Substitutions in a minibinder against a DUF1844 domain-containing protein

The target was a DUF1844 domain-containing protein from a Poribacteria bacterium: MAEASNESSDSSQSTQDRPKLPPVDFSAFIAELGMTAVTYLGGYQNPETKEVLVDLEMAKRTIDTIDLLKEKTKGNLTAPESNLLDNTLYNLRMTYIRIANNPPPPPTPGTSESGSEAPSEETKPENE

The starting binder was: MKKKKKKLSKKEKEEKKHAKNLLKALKIFLKYQKKEEKELEKYLKKLKKAKKKGKDVSDDEIDFAKFLVKYHRNGRKQIENSIRETRRLINQ

The two are predicted to dock like this:
């Protein structure tokens, strides 16, 4: 006598009664990555500590990740998705350049701004 | 007088232009984050109702759904903060 019983489960109907997680959305994923890059670019202030994170290496890595996703999805995006990627990359790169050229003051434990403005050389002509 | 002041002034105008472009991107990020938060809030609400009806929904599943809602709510608030700061930079 080979088979005693099959596990016939009526629970297959219970899965249709259970709520399901919403499906993933590519644009939401890109927006999340974009905000991660903004955070590394000093665009988010922690409301409790009042500190701002500036990490240009991690910002560049996150921007490069978005660029990689654009390359890997080439020809496979809706127009809104492609427009989001292009606008996100453009704006993040412009922000990266702005922060790199005008870094915010270092966090409180570092120098506030005295070290970056220390003109060690006197270029003024001293005329008695 | 030295000519360095002119370069800094032009940089400030270009920074405002870049901040305006970033603001446009942040508003799009906010749109998608709000959508995710709303969908997950609906999901959590349905899970709680299903559990009250005696369906096979565990407390762990409800706790995970609460985590997802909180995660996306915090993300929405983070983007809203960044929008406010970017507007401040534009209006300086």
């Amino acid at each position: 006598m080979a088979e005693a019983s099959n596990e016939s489960s009526d629970s297959s109907q219970s899965t249709q009664d259970r709520p399901k997680l919403p499906p993933v959305d590519f644009s939401a994923f890109i927006a999340e990555l974009g905000m991660t890059a903004v955070t590394y670019l000093g665009g988010y202030q922690n409301p409790e500590t009042k500190e701002v994170l500036v990490d240009l290496e991690m910002a560049k890595r996150t921007i490069d990740t978005i660029d990689l996703l654009k390359e890997k999805t080439k020809g496979n995006l809706t127009a809104p998705e492609s427009n989001l990627l292009d606008n996100t990359l453009y704006n993040l790169r412009m922000t990266y350049i702005r922060i790199a050229n005008n870094p915010p003051p270092p966090p409180t434990p570092g120098t506030s701004e005295s070290g970056s403005e220390a003109p060690s050389e006197e270029t003024k002509p001293e005329n008695e | 007088m030295k000519k360095k002041k002119k370069k800094l002034s032009k940089k400030e105008k270009e920074e405002k232009k870049h901040a305006k472009n970033l603001l446009k991107a942040l508003k799009i990020f906010l749109k998608y984050q709000k959508k995710e938060e709303k969908e997950l809030e609906k999901y959590l609400k349905k899970l709680k109702k299903a559990k009250k009806k005696g369906k096979d929904v565990s407390d762990d599943e409800i706790d995970f759904a609460k985590f997802l809602v909180k995660y996306h709510r915090n993300g929405r608030k983070q983007i809203e903060n960044s929008i406010r700061e970017t507007r401040r930079l534009i209006n300086q």

Every structure and binding outcome described here was computed rather than measured.

The first mutant, p.Phe29Ala, removed a ring on the binder's first helix that lay against target Ala31, Gly34 and Thr88. The predicted grip loosened greatly, and the starting design remained the current lead. The mutant could not be placed reliably on the target, probably because such small target residues need a large partner to cover them.

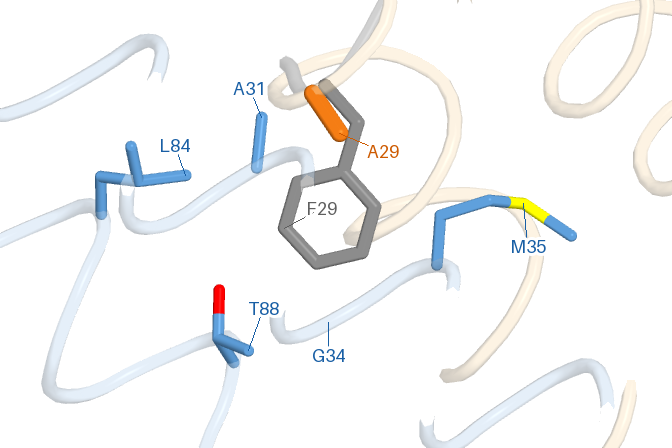
Binder p.Phe29Ala, with the old side chain gray, the new one orange, and target Ala31, Gly34 and Thr88 blue. Only one of the repeated predictions is pictured each time, with dashes for its possible hydrogen bonds; a bond that most other predictions lack is treated as absent in the text.

In p.Leu22Met/p.Ala50Leu/p.Ser82Ala, the old leucine had grazed target Val38, Asn91 and Thr95, the alanine had touched Pro19, and the serine, on the second helix, had hydrogen-bonded to the Gly43 backbone. Binding was predicted to strengthen, and this became the current lead. Binder Met22, Leu50 and Ala82 rested on target Asn91, Pro19 and Met35, respectively. Added packing may have outweighed the lost hydrogen bond, though no single substitution could be credited.

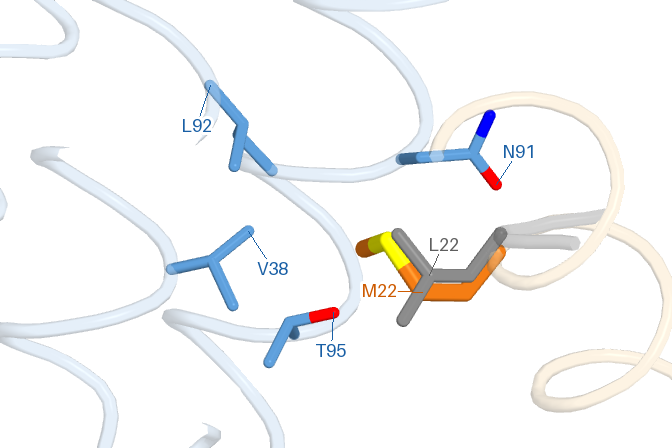
Binder p.Leu22Met beside target Val38, Asn91 and Thr95.

Next, p.Glu85Tyr replaced a second-helix glutamate that had no lasting target contact. The modelled mutant bound more tightly and was carried forward. The tyrosine lay against target Gly43, Tyr44, Gln45 and Val52, its broad ring presumably burying loop surface that the flexible, charged glutamate had left exposed.

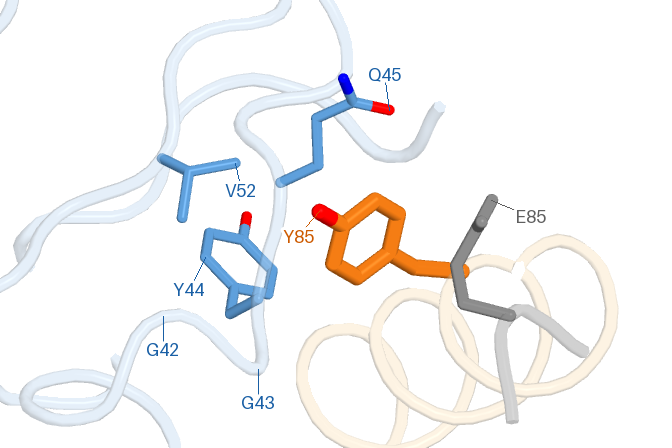
Binder p.Glu85Tyr with target Gly43, Tyr44, Gln45 and Val52.

Binder Tyr71, on the second helix, leaned on target Glu32 and hydrogen-bonded to it. When p.Tyr71Ala was introduced into the current lead, predicted binding declined. Alanine made no consistent contact, apparently lacking both the reach and a hydroxyl to offer.

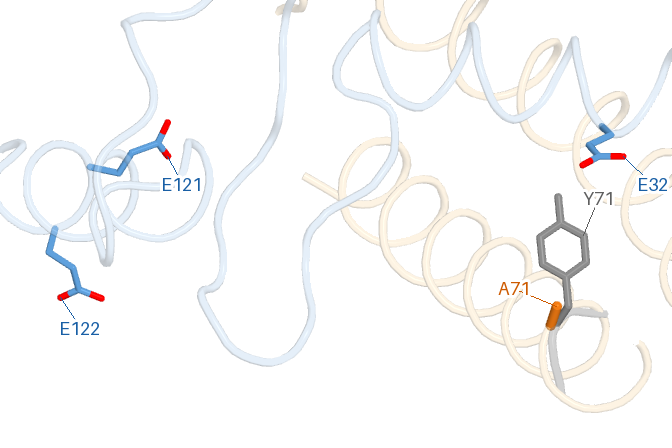
Binder p.Tyr71Ala near target Glu32.

The mutant p.Glu15Ser/p.Ala25Pro/p.Gly75Pro changed three helical residues, of which only Ala25 brushed the target, at Asn91. The combination seemed to hurt computed binding. Binder Pro25 settled against target Asn91, Pro75 skimmed target Glu32, and Ser15 stayed free. Proline lacks the amide hydrogen that a helix uses, so backbone strain was a plausible, unisolated cause.

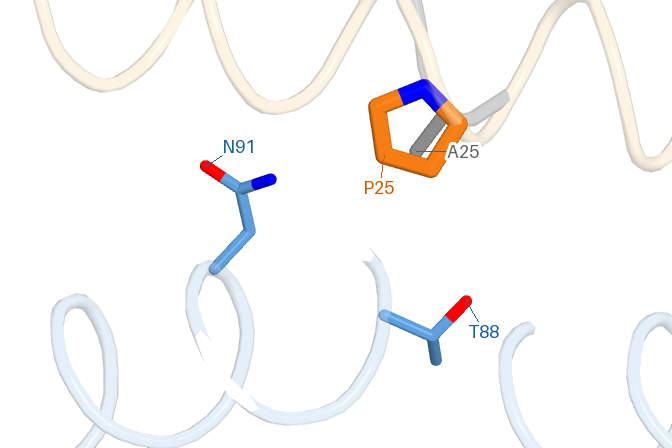
Binder p.Ala25Pro beside target Thr88 and Asn91.

The binder was then altered by p.Ala82His, where alanine sat against target Met35. Its predicted hold weakened sharply, and no trustworthy bound arrangement emerged. Serine and alanine had both been accommodated here, so the imidazole was probably too bulky.

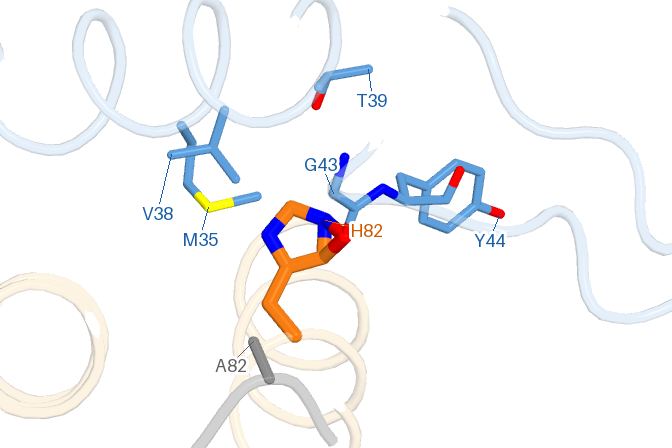
Binder p.Ala82His among target Met35, Val38, Thr39, Gly43 and Tyr44.

With p.Tyr85Phe, the ring covering target Gly43, Tyr44, Gln45 and Val52 lost its hydroxyl. Binding was expected to be essentially unchanged, and the current lead kept tyrosine. Phenylalanine met the same residues, suggesting that the ring did the work.

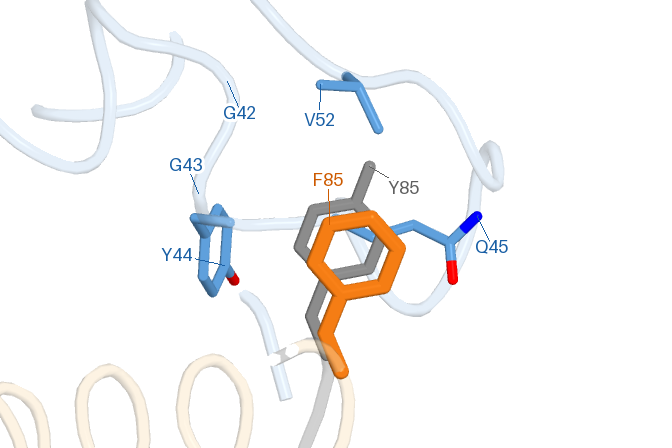
Binder p.Tyr85Phe with target Gly43, Tyr44, Gln45 and Val52.

The substitution p.Tyr85Thr exchanged that same loop-covering ring for a short, branched alcohol. This mutant was predicted to bind more loosely than the current lead. Like the original glutamate, threonine found no stable partner, supporting the inference that this target loop favored an aromatic face.

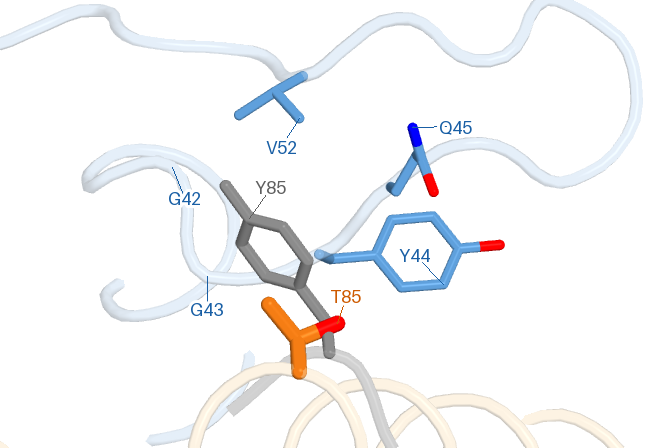
Binder p.Tyr85Thr with target Gly43, Tyr44, Gln45 and Val52.

Binder Gln78, on the second helix, touched target Met35 and Tyr44 and hydrogen-bonded to Thr39. When p.Gln78Glu was introduced, computed binding held steady, and glutamine stayed. Glutamate retained only the Tyr44 contact, so the others probably contributed little.

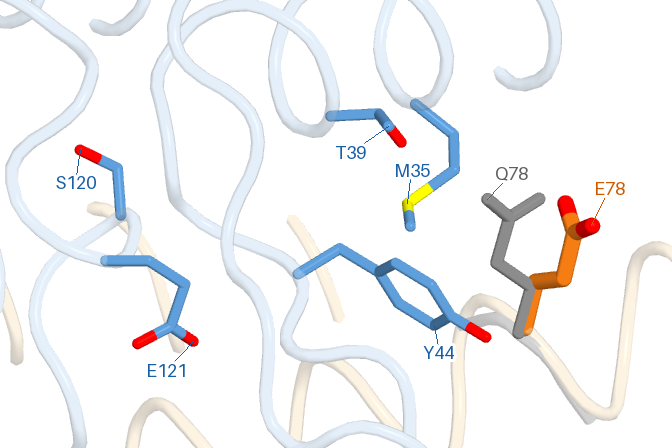
Binder p.Gln78Glu near target Met35, Thr39 and Tyr44.

In p.Glu15Arg/p.Leu68Ala/p.Tyr71Trp, the glutamate had been unengaged, the leucine had rested on target Leu21, and the tyrosine had bonded to target Glu32. Together they appeared to harm modelled binding. Binder Arg15 and Trp71 only grazed target Arg98 and Glu32, respectively. Binder Ala68 lost contact, although Phe64 took over against target Leu21. Losing the tyrosine's hydrogen bond would fit the p.Tyr71Ala result, but the blame could not be apportioned.

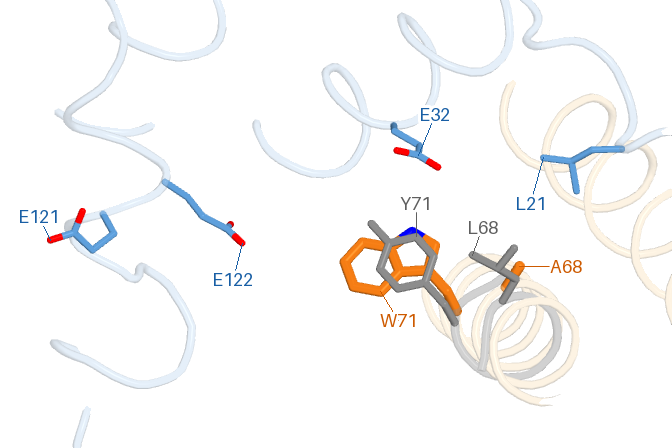
Binder p.Leu68Ala/p.Tyr71Trp with target Leu21 and Glu32.

The first helix was altered by p.His18Tyr, where histidine hydrogen-bonded to target Thr95 and lay against it and Arg98. The predicted grip stayed much as it was, and histidine was retained. Tyrosine contacted target Met94 and Arg98, while binder Phe29 lost target Leu84. New packing may have roughly balanced the losses.

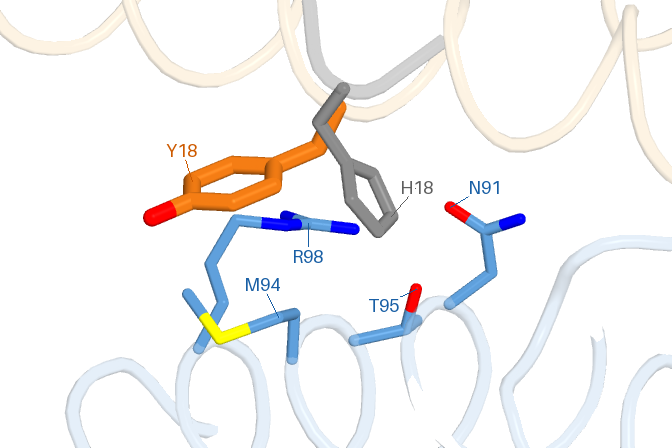
Binder p.His18Tyr beside target Met94, Thr95 and Arg98.

The mutant p.Glu15Asp/p.Phe29Trp/p.Tyr32Ser replaced the free glutamate, the phenylalanine now covering target Ala31, Gly34, Met35, Leu84 and Thr88, and a tyrosine on target Ser27, Ala28 and Leu84. The prediction was for little change in binding, so the current lead stood. Binder Trp29 traded target Leu84 for Val38 and hydrogen-bonded to Thr88, binder Ser32 kept target Ser27 and Ala28, and binder Asp15 reached target Arg98. Elsewhere, binder Met22 and Leu26 lost target Val38, and binder Gln78 lost its bond to target Thr39. Gains and losses plausibly cancelled.

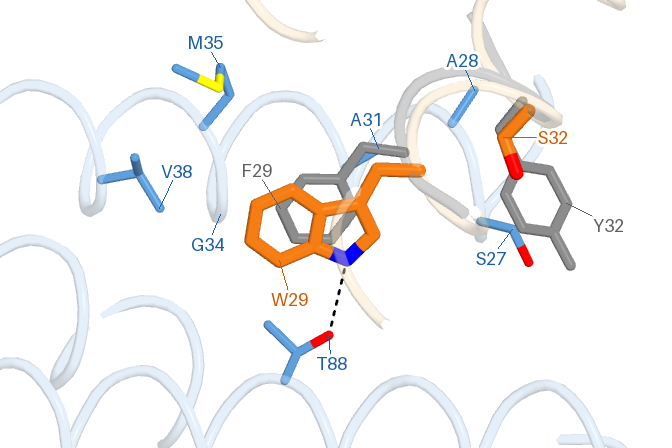
Binder p.Phe29Trp/p.Tyr32Ser with target Ser27, Ala28, Ala31, Val38 and Thr88.

Then came p.Glu61Ala, at a second-helix glutamate salt-bridged to target Arg18. The modelled mutant bound far more loosely. Alanine scarcely reached the arginine, and the backbone hydrogen bond from binder Asp56 to it also disappeared. The charge pair had likely pinned this target loop in place.

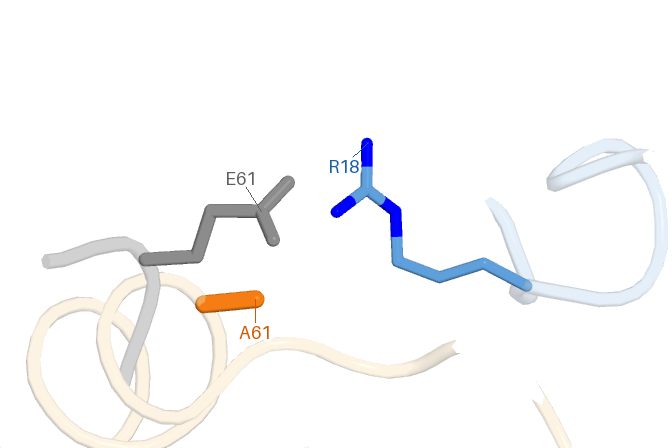
Binder p.Glu61Ala near target Arg18.

Binder Glu39, on the first helix, rested on target Pro22. When p.Glu39Lys reversed its charge, predicted binding hardly moved, and the substitution was not kept. Lysine made the same contact, which presumably depended on the methylene groups that both side chains carry.

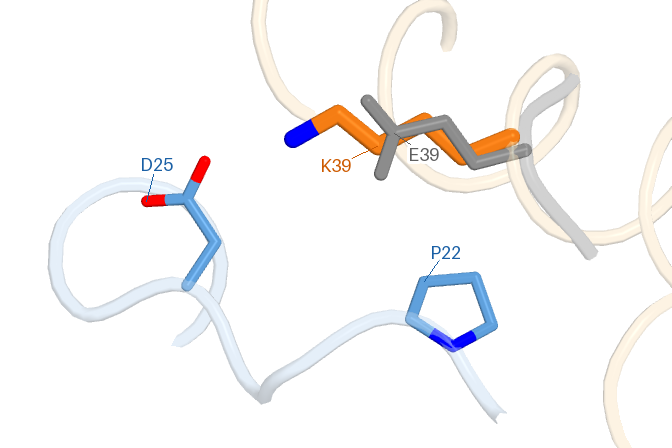
Binder p.Glu39Lys beside target Pro22 and Asp25.

In p.Tyr32Arg/p.Gly75Asp/p.Arg84Glu, only the tyrosine had consistently touched the target, at Ser27, Ala28 and Leu84. The set seemed to damage computed binding severely, leaving no dependable complex from which to read contacts. Arginine may have suited that uncharged patch poorly, or binder Asp75 may have repelled target Glu32, but neither was tested alone.

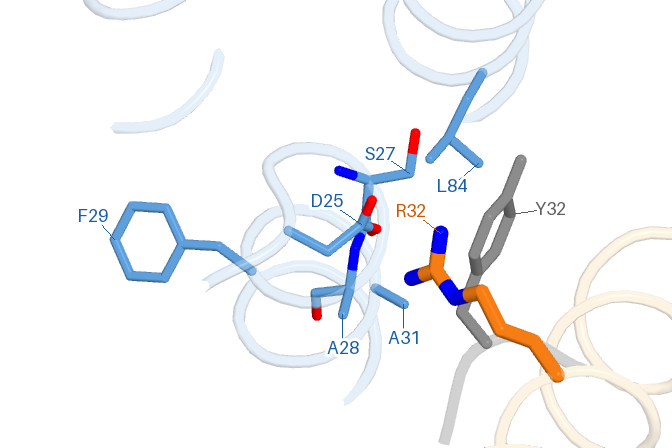
Binder p.Tyr32Arg, laid onto the current lead's pose, with target Ser27, Ala28 and Leu84.

The binder was next altered by p.Ala25Leu, at the first-helix alanine that just reached target Asn91. Its predicted grip tightened, making this the current lead. Leucine nestled against target Asn87 and Thr88, probably filling space that alanine left open while suiting a helix better than proline.

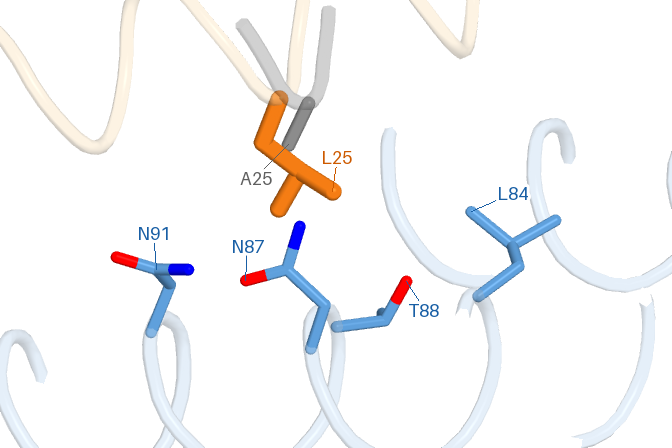
Binder p.Ala25Leu with target Asn87, Thr88 and Asn91.

The substitution p.Asn81Gln lengthened a second-helix amide lying on target Tyr44. Binding was expected to remain about the same, and asparagine stayed. Glutamine kept that contact and added target Pro47, perhaps too peripheral a gain to matter.

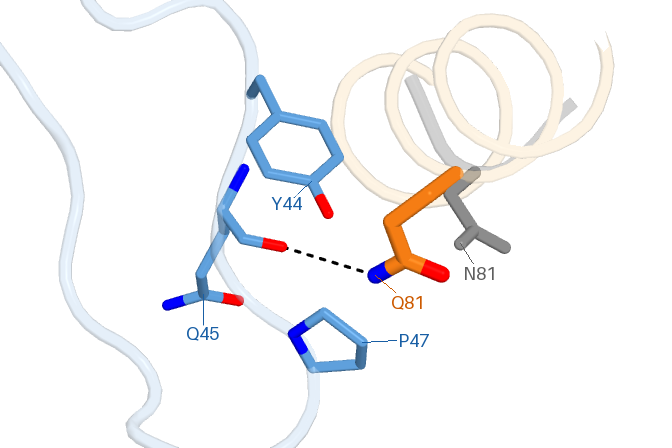
Binder p.Asn81Gln near target Tyr44, Gln45 and Pro47.

The best design overall carried p.Leu22Met/p.Ala25Leu/p.Ala50Leu/p.Ser82Ala/p.Glu85Tyr. Its interface was confidently modelled, and it was predicted to bind far better than the starting binder: MKKKKKKLSKKEKEEKKHAKNMLKLLKIFLKYQKKEEKELEKYLKKLKKLKKKGKDVSDDEIDFAKFLVKYHRNGRKQIENAIRYTRRLINQ

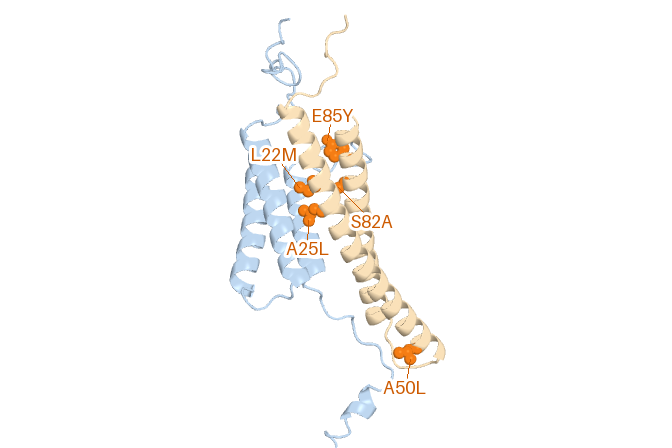
The final complex, with the target pale blue, the binder pale orange and side chains differing from the start as orange spheres.

Taken together, the predictions favored broad nonpolar packing supported by particular polar contacts. On the binder's first helix, that meant an aromatic ring at 29 over target Ala31 and Gly34, and leucine at 25 against target Asn87 and Thr88. On the second, it meant glutamate at 61 for target Arg18, tyrosine at 71 for target Glu32, a small residue at 82, and tyrosine or phenylalanine at 85 on the target loop around Tyr44. Binder Met22, Leu50 and Ala82 were favored as a group, while positions 18, 39, 78 and 81 tolerated the alternatives tried.

The predictions disfavored trimming binder positions 29, 61, 71 or 85 to short side chains, or crowding position 82. Less certainly, since these came only in combinations, they also argued against prolines within the helices and new charges at binder positions 32 and 75.